# A nanobody against a Psychrobacter adhesin

The surface this nanobody covered was a patch of strands, helices and loops on a surface-adhesin E family protein from Psychrobacter.

Here is the target's sequence: MKKLIVSVFVSLIAVSASATDWLYIDTDKLGVDNYIDAHSVRVVDQNAQIVTAFIKMRGIEKSKLKIENKTIDSSSIKFSYDCRNENSKSLSSIFYDANGAVIHSDNNAGQFNSIHPGTSHYLNMYSACAIAGFKDISNLL

And here is the starting nanobody, 113 residues long: DVQLQASGGGSVQAGGSLRLSCVASQNIRRFLGVGWYRQVPGSQRERVALIFFGRTDYAGSVEGRFTISRDNAKNSIYLQMNNLKPEDSAVYYCRAGSRDGYWGQGTQVTVSS

Co-folded model of the target and the binder:
């Protein structure tokens, strides 16, 4: 009984973090849920149509992926998107365990890579670009 | 899992109005977009209206006559249909999500001349 009361208090506090402004995008074929923080969308280059946004992924343990022999539960990744050429690169990433503890982080920017239209990555890019006004949402829905 | 319950269909004379409602079992503001589709037997579902972050989009055939709206506090999506025409007769479906989103059950709209 005492642990259920403590779990309720902890759940209320932790749920506040999961009840933020994250918007669901898609669940990939490995069962990983993808979310965008719409308020994080920034236009970095108006003429080149480059935007940045945070993407959250949850349920990564369903894919059985690990870093340093630790199970990944969720991640928060800042992406740069080229909305015109439909490319993306990661700018930073943080990976969390089931308790919300950081198990890995990386602040090294990658290179732009093409995004395959049939993936959750494409929907993530399209969502960020649509929020920025560079893409028409009607092509998603 | 999200459940969507559409209602408000019925029969009306041409030039009349109907208001469709769709109630979601969860908070709809969490979805990328919400919308209404329609289907005539033997055809593909067509997009009628959608909302994405306060932006609206309408099929050309309904623009100026139909209005989509949402009430996040009631987890509801609405379609106000004015000046209805026989060609608007269809089963109407609400949707929430993205490419692979959730669908409501259909509600029949029949417009007689």
């Amino acid at each position: 009984m005492k642990k259920l009361i403590v779990s309720v208090f902890v759940s209320l506090i932790a749920v506040s973090a999961s009840a933020t402004d994250w918007l669901y995008i898609d669940t990939d074929k490995l069962g990983v849920d993808n979310y965008i923080d719409a308020h994080s969308v920034r236009v970095v280059d108006q003429n080149a149509q480059i935007v940045t946004a945070f993407i959250k992924m949850r349920g990564i343990e369903k894919s059985k992926l690990k870093i340093e022999n630790k199970t990944i539960d969720s991640s928060s990744i800042k992406f740069s998107y080229d909305c015109r050429n439909e490319n993306s690169k990661s700018l930073s990433s943080i990976f969390y365990d089931a308790n919300g503890a950081v198990i890995h982080s990386d602040n090294n920017a990658g290179q732009f890579n093409s995004i395959h239209p049939g993936t959750s990555h494409y929907l993530n890019m399209y969502s960020a670009c649509a929020i920025a006004g560079f893409k028409d949402i009607s092509n998603l829905l | 899992d999200v459940q969507l319950q559409a209602s408000g269909g019925g029969s009306v004379q041409a030039g009349g109005s109907l208001r469709l409602s769709c109630v979601a079992s969860q908070n709809i503001r969490r979805f990328l977009g919400v919308g209404w589709y329609r289907q005539v037997p033997g055809s593909q579902r067509e997009r009628v209206a959608l909302i994405f972050f306060g932006r609206t989009d309408y099929a050309g055939s309904v623009e100026g006559r139909f209005t989509i709206s949402r009430d996040n506090a009631k987890n509801s999506i609405y379609l106000q249909m004015n000046n209805l025409k026989p060609e608007d007769s269809a089963v109407y479906y609400c949707r929430a999500g993205s490419r692979d989103g959730y669908w409501g059950q259909g509600t029949q709209v029949t417009v007689s001349s």

Numbering runs sequentially along each chain, without an antibody scheme. However plausible they sound, these structures and binding effects were all predicted, never measured. Each design was made from the best one so far, which we'll call the working design, and every substitution was in the binder.

## 1. L32K

We began in CDR1 with L32K. The starting nanobody had no reliable pose, so Leu32 had no known partners. Predicted affinity fell. The lysine version could not be placed confidently either, leaving no contacts to explain why.

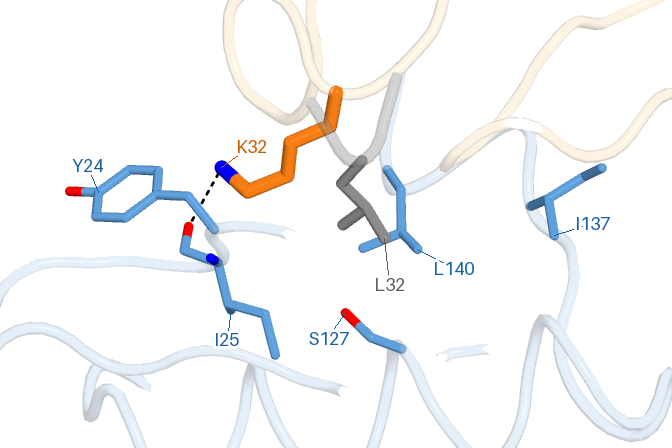
L32K with target Tyr24, Ile25 and Leu140, showing the old side chain in gray, the new in orange and target residues in blue. Only one of the repeated predictions is pictured each time, with dashes for its possible hydrogen bonds; the description keeps to bonds found in a majority of the models.

## 2. L32F and S98D

Next, L32F put a ring in CDR1 and S98D an acid in CDR3, replacing residues whose partners were unknown. The modelled interaction got weaker. The pose remained uncertain, and neither substitution could be singled out.

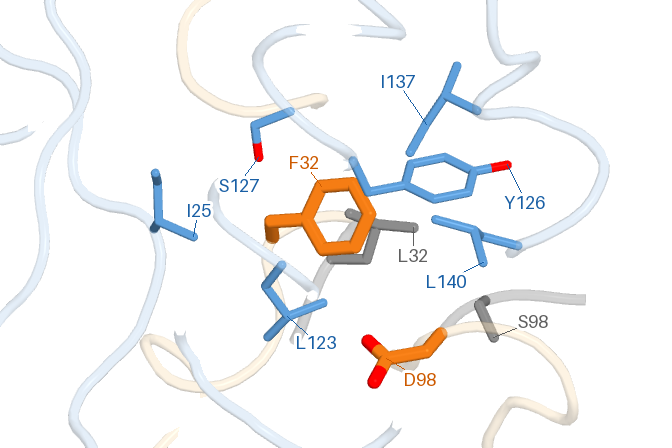
L32F and S98D with target Ile25, Leu123 and Leu140, the old binder laid onto the new pose.

## 3. F53P

In CDR2, F53P replaced a phenylalanine with no assignable contacts. Predicted affinity rose, and this became the working design. A credible pose emerged, with Pro53 against target Ala38 and Ile131. Proline restricts the backbone, so it may have steadied the loop against this nonpolar spot.

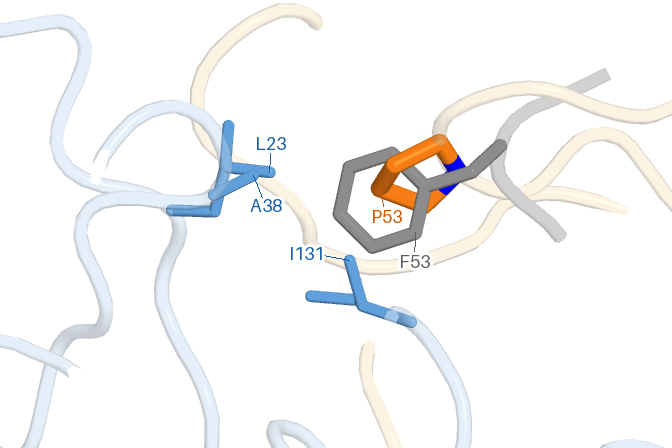
F53P with target Leu23, Ala38 and Ile131.

## 4. F31M and R99I

F31M came with R99I. Phe31 had grazed target Leu23, while Arg99 had hydrogen-bonded to the backbone of target Asn139 and Leu140. Predicted affinity fell, and the pose became unreliable. Losing arginine's polar side chain was one possible cause.

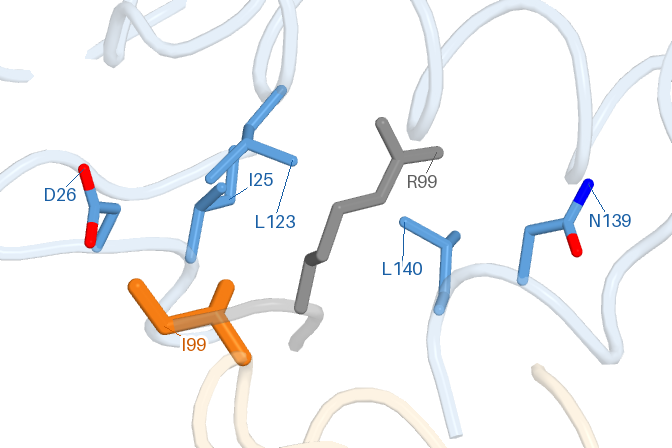
R99I with target Asp26, Asn139 and Leu140.

## 5. L32N and S98Y

Now consider L32N with S98Y. Leu32 had rested against target Leu23 and Leu140, and Ser98 had hydrogen-bonded to the backbone of target Ile25. The modelled interaction got far weaker, with no trustworthy pose. Asparagine may have suited those leucines poorly, or tyrosine may have crowded the strand.

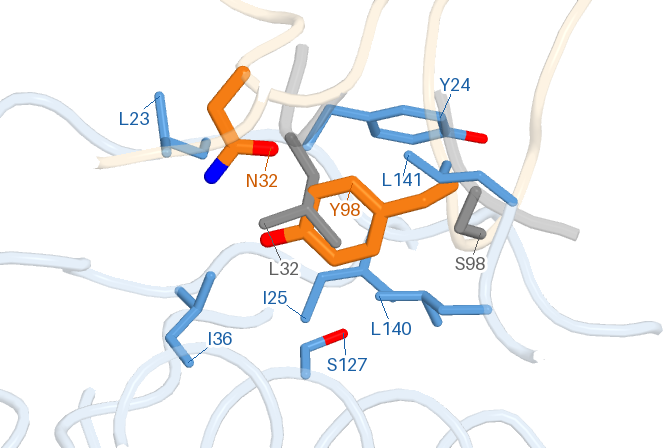
L32N and S98Y laid onto the earlier pose, with target Leu23, Ile25 and Leu140.

## 6. S98L

S98L alone removed the hydroxyl that had bonded to the backbone of target Ile25. Predicted affinity held about level, so the working design kept serine. Leu98 lay against target Ile25, Leu140 and Leu141, and binder Tyr37 gained packing with that last leucine. Perhaps these contacts just repaid the lost bond.

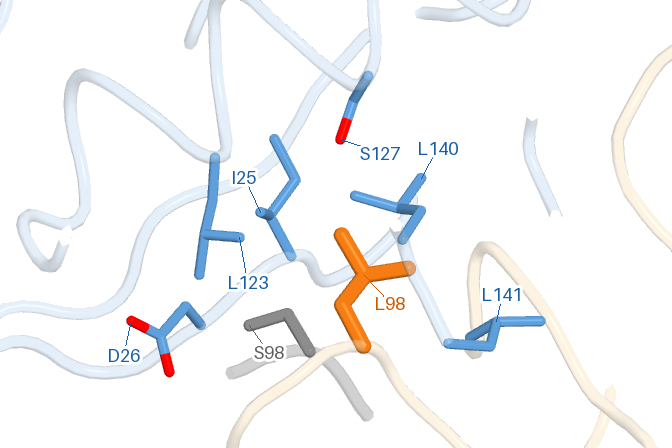
S98L with target Ile25, Leu140 and Leu141.

## 7. L50H and G97S

L50H and G97S changed two neighbors of target Leu141: Leu50 had pressed against it, and Gly97 had brushed it. The modelled interaction weakened, and the pose was in doubt. Added polarity beside a leucine may have been unwelcome.

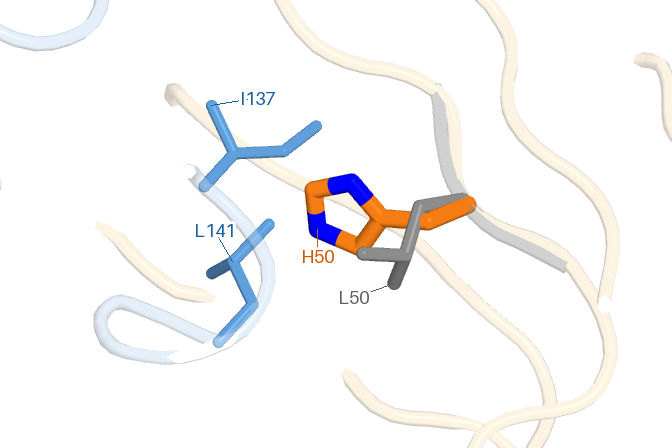
L50H laid onto the earlier pose, with target Ile137 and Leu141.

## 8. F31L and L50W

F31L trimmed a residue that had skimmed target Leu23, while L50W enlarged one that had leaned on target Leu141. Predicted affinity fell steeply. Tryptophan may have been too bulky, though with no dependable pose that remained a guess.

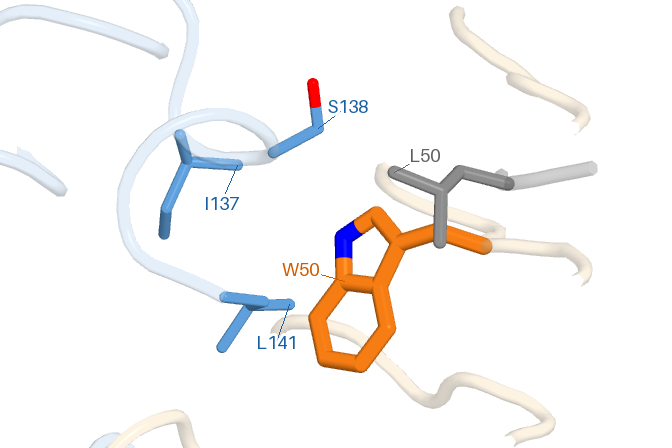
L50W with target Ile137, Ser138 and Leu141.

## 9. F31V

F31V, by itself, replaced the ring at the edge of target Leu23. The result was a weaker modelled interaction and an uncertain pose. So faint a contact hardly explained this; branched valine might have altered the shape of CDR1.

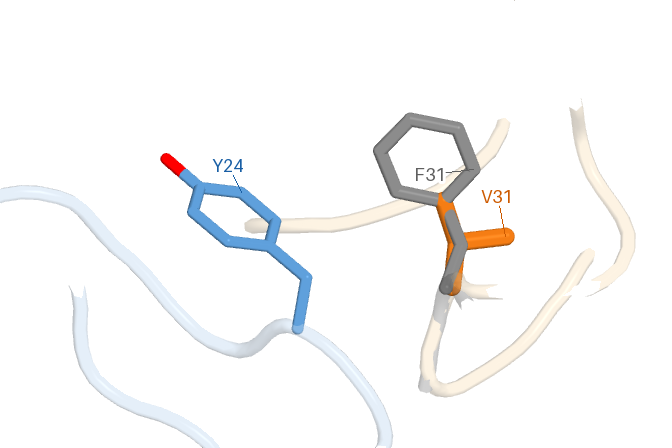
F31V with target Tyr24.

## 10. F31M and P53Y

F31M returned, paired with P53Y. Phe31 had scarcely reached target Leu23, and Pro53 had sat against target Ala38 and Ile131. Predicted affinity rose sharply, and both substitutions entered the working design.

Tyr53 kept proline's partners and added target Leu23, while Met31 only grazed target Tyr24. The pose shifted: binder Val2 met target Tyr24, binder Arg47 bonded to the backbone of target Ile137, and binder Asp1 approached the like-charged target Asp33. Binder Arg29 lost its salt bridge to target Asp21, and binder Tyr37 and Ser98 lost hydrogen bonds. Tyrosine's broader packing may have helped, but a ring alone seemed insufficient, since the original Phe53 had fared worse than proline.

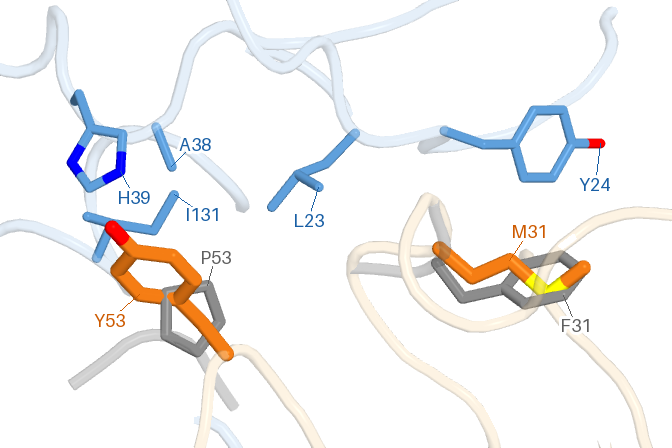
P53Y and F31M with target Leu23, Tyr24, Ala38 and Ile131.

## 11. F52G and S98N

Then came F52G with S98N. Phe52 had nestled among target Ser127, Ala130, Ile131, Ile137 and Leu140, and Ser98 now lay against target Leu141. The modelled interaction became much weaker, and no convincing pose remained. Glycine probably left that largely nonpolar patch uncovered, though Asn98 may have contributed.

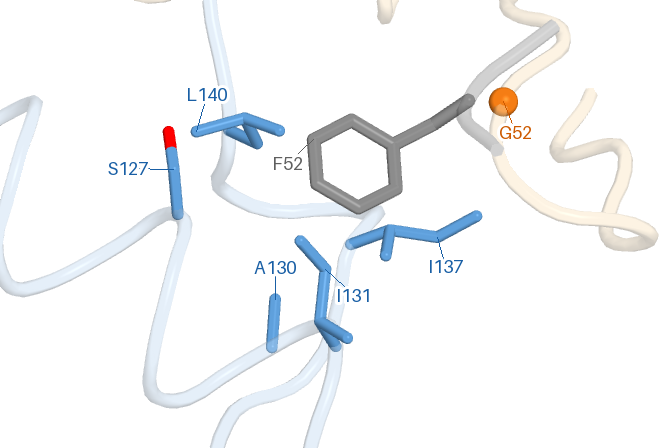
F52G laid onto the earlier pose, with target Ala130, Ile131, Ile137 and Leu140.

## 12. S98L

S98L was tried again, now replacing a serine that touched target Leu141. Predicted affinity fell. Leu98 contacted target Ile25, Ile137 and Leu140, and its backbone bonded to target Asp26. But the pose moved, gaining CDR1 contacts while parting binder Val2 from target Tyr24 and breaking binder Arg47's bond to target Ile137. The rearrangement apparently cost more than it returned.

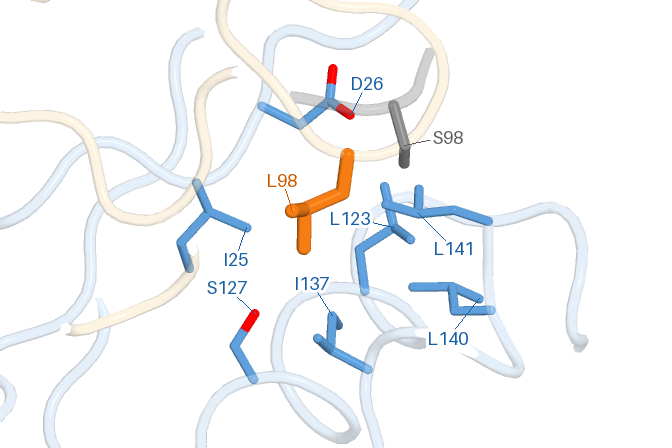
S98L with target Ile25, Asp26, Ile137 and Leu140.

## 13. F52W and S98H

F52W enlarged the ring lying on the target's helices, and S98H replaced the serine beside target Leu141. A large fall in predicted affinity followed. His98 hydrogen-bonded to target Asp26, but Trp52 retained only target Ala130 and Ile137, and binder Arg47 lost its bonds to the target backbone. The bigger ring may have fitted poorly.

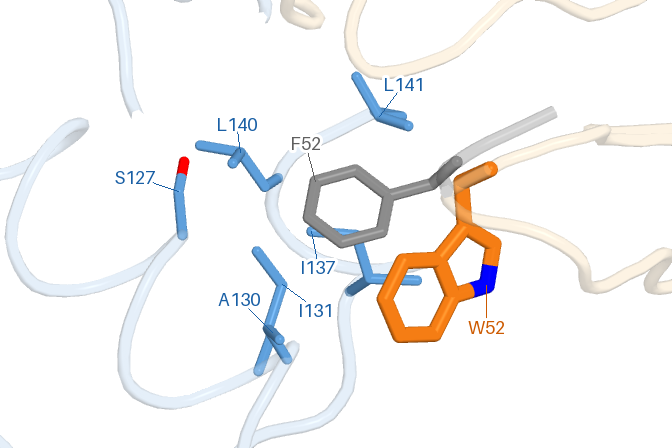
F52W with target Ala130, Ile131 and Ile137.

## 14. R30N and D57G

R30N accompanied D57G. Arg30 had paired backbones with target Tyr24; Asp57 had touched target Ile137 and Ser138, near the like-charged Asp136. The modelled interaction got weaker. Asn30 preserved the pairing, but Gly57 hardly reached target Ile137, and binder Arg47 lost its bond there. Lost packing plausibly outweighed any relief of repulsion.

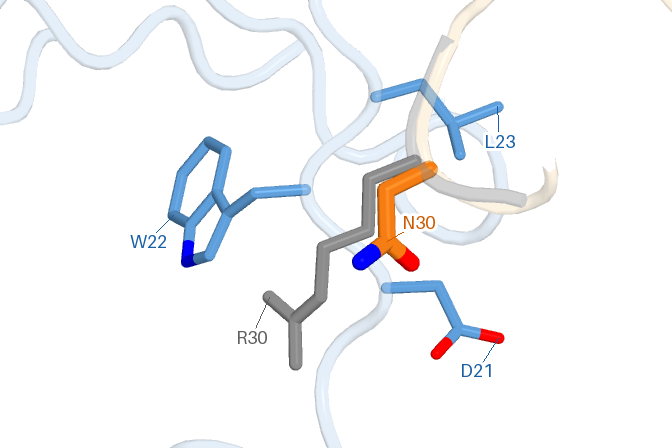
R30N with target Asp21, Trp22 and Leu23.

## 15. R29T and S98L

Here R29T joined S98L. Arg29 had brushed target Leu23, and Ser98 had touched target Leu141. The modelled interaction got stronger, and the working design took both.

Leu98 paired backbones with target Ile25 and rested on target Leu140. Binder Leu32 reached target Ile25, and binder Tyr37 and Arg55 gained bonds to the target backbone. Binder Asp1 left target Asp33, though binder Val2 and Arg55 lost some packing. Since S98L alone had lowered predicted affinity in the same background, Thr29 evidently mattered. Its faint contact with target Leu23 did not explain how.

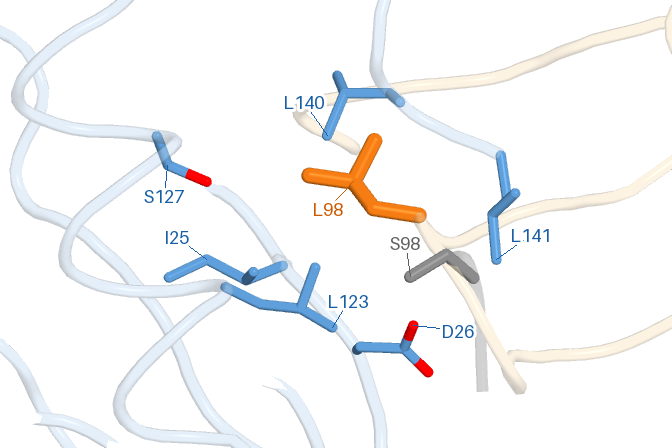
S98L with target Ile25, Asp26 and Leu140.

## 16. M31F

M31F restored phenylalanine where methionine had skimmed target Leu23 and Tyr24. Predicted affinity was essentially unchanged, and Met31 stayed. Phe31 settled against target Tyr24 while binder Leu32 lost target Ile25, possibly an even trade.

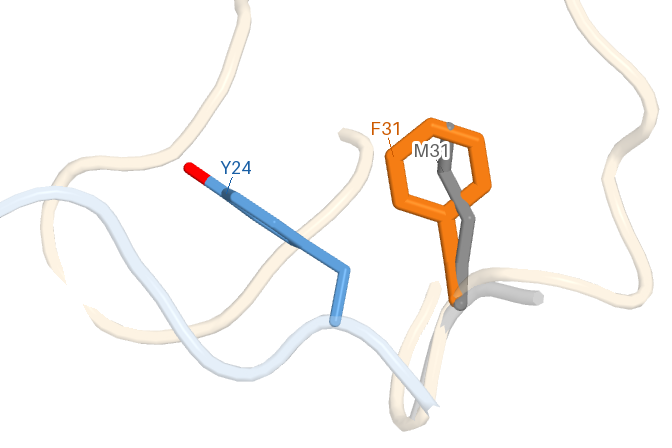
M31F with target Tyr24.

## 17. F52L and R95K

F52L shrank the residue covering the target's helices, and R95K replaced an arginine bonded to the backbone of target Leu141. The modelled interaction weakened greatly. Leu52 kept only target Ile137 and Leu140, Lys95 lost the bond, and binder Tyr37 and Arg47 also lost contacts. Both replacements may have lacked the necessary reach or shape.

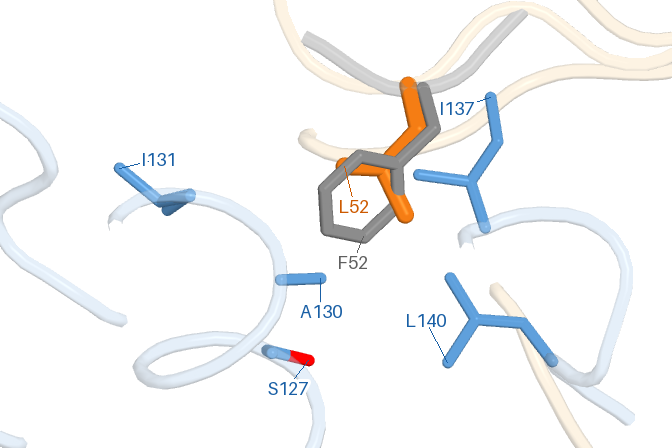
F52L with target Ala130, Ile131, Ile137 and Leu140.

## 18. R30N and M31F

R30N and M31F met beside target Tyr24, which Arg30 had held through its backbone and Met31 had lightly touched. The modelled interaction stayed about as strong, and neither was kept. Asn30 maintained the bond, which needs no particular side chain. Phe31's packing on target Tyr24 again seemed to offset binder Leu32's loss of target Ile25.

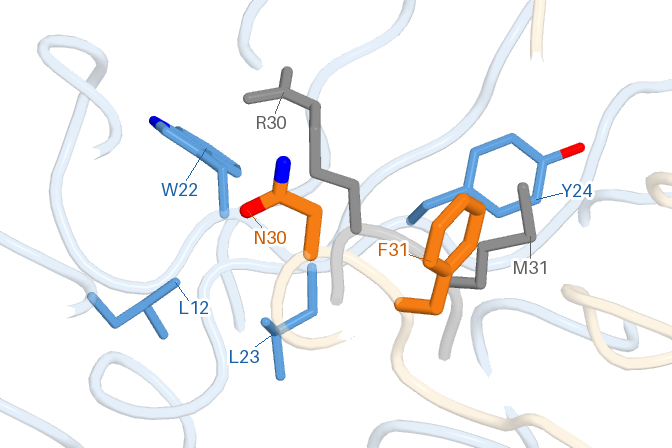
R30N and M31F with target Trp22, Leu23 and Tyr24.

## What the predictions favored

The best design overall was design 15, carrying R29T, F31M, F53Y and S98L relative to the start. It had a confidently modelled interface and far higher predicted affinity than the starting nanobody.

Here is its sequence: DVQLQASGGGSVQAGGSLRLSCVASQNITRMLGVGWYRQVPGSQRERVALIFYGRTDYAGSVEGRFTISRDNAKNSIYLQMNNLKPEDSAVYYCRAGLRDGYWGQGTQVTVSS

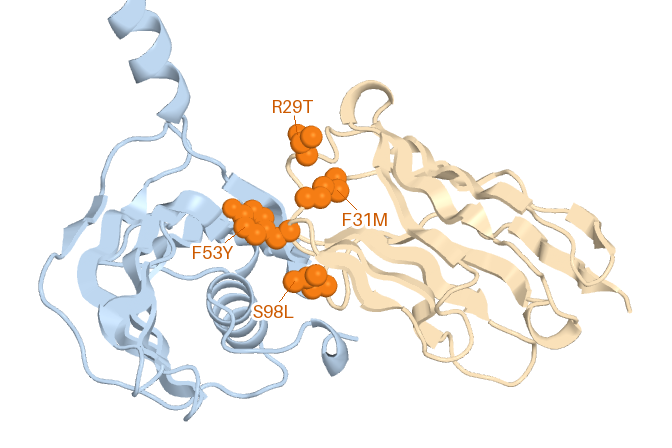
The final complex, with the target pale blue, the binder pale orange and side chains that differ from the start as orange spheres.

So what did this target want? The predictions favored nonpolar side chains of fitting size: binder Phe52 across the helices, Tyr53 against target Leu23, Ala38 and Ile131, and Leu32 against target Leu23, Ile25 and Ile36. Binder Leu98 helped only in company with Thr29.

They also favored hydrogen bonds around that packing. The backbones of binder residues 30, 32 and 98 paired with target Tyr24 and Ile25, and CDR3's backbone engaged target Asp26. The binder's Tyr37, Arg47, Arg55, Arg95 and Arg99 supplied long donor side chains that reached the target backbone. Binder position 31 accepted methionine or phenylalanine.

On the binder, the predictions argued against lysine at 32 and valine at 31. Less certainly, because the substitutions came in pairs, they argued against resizing Phe52, replacing Leu50, stripping Asp57 to glycine, or giving up Arg95 or Arg99.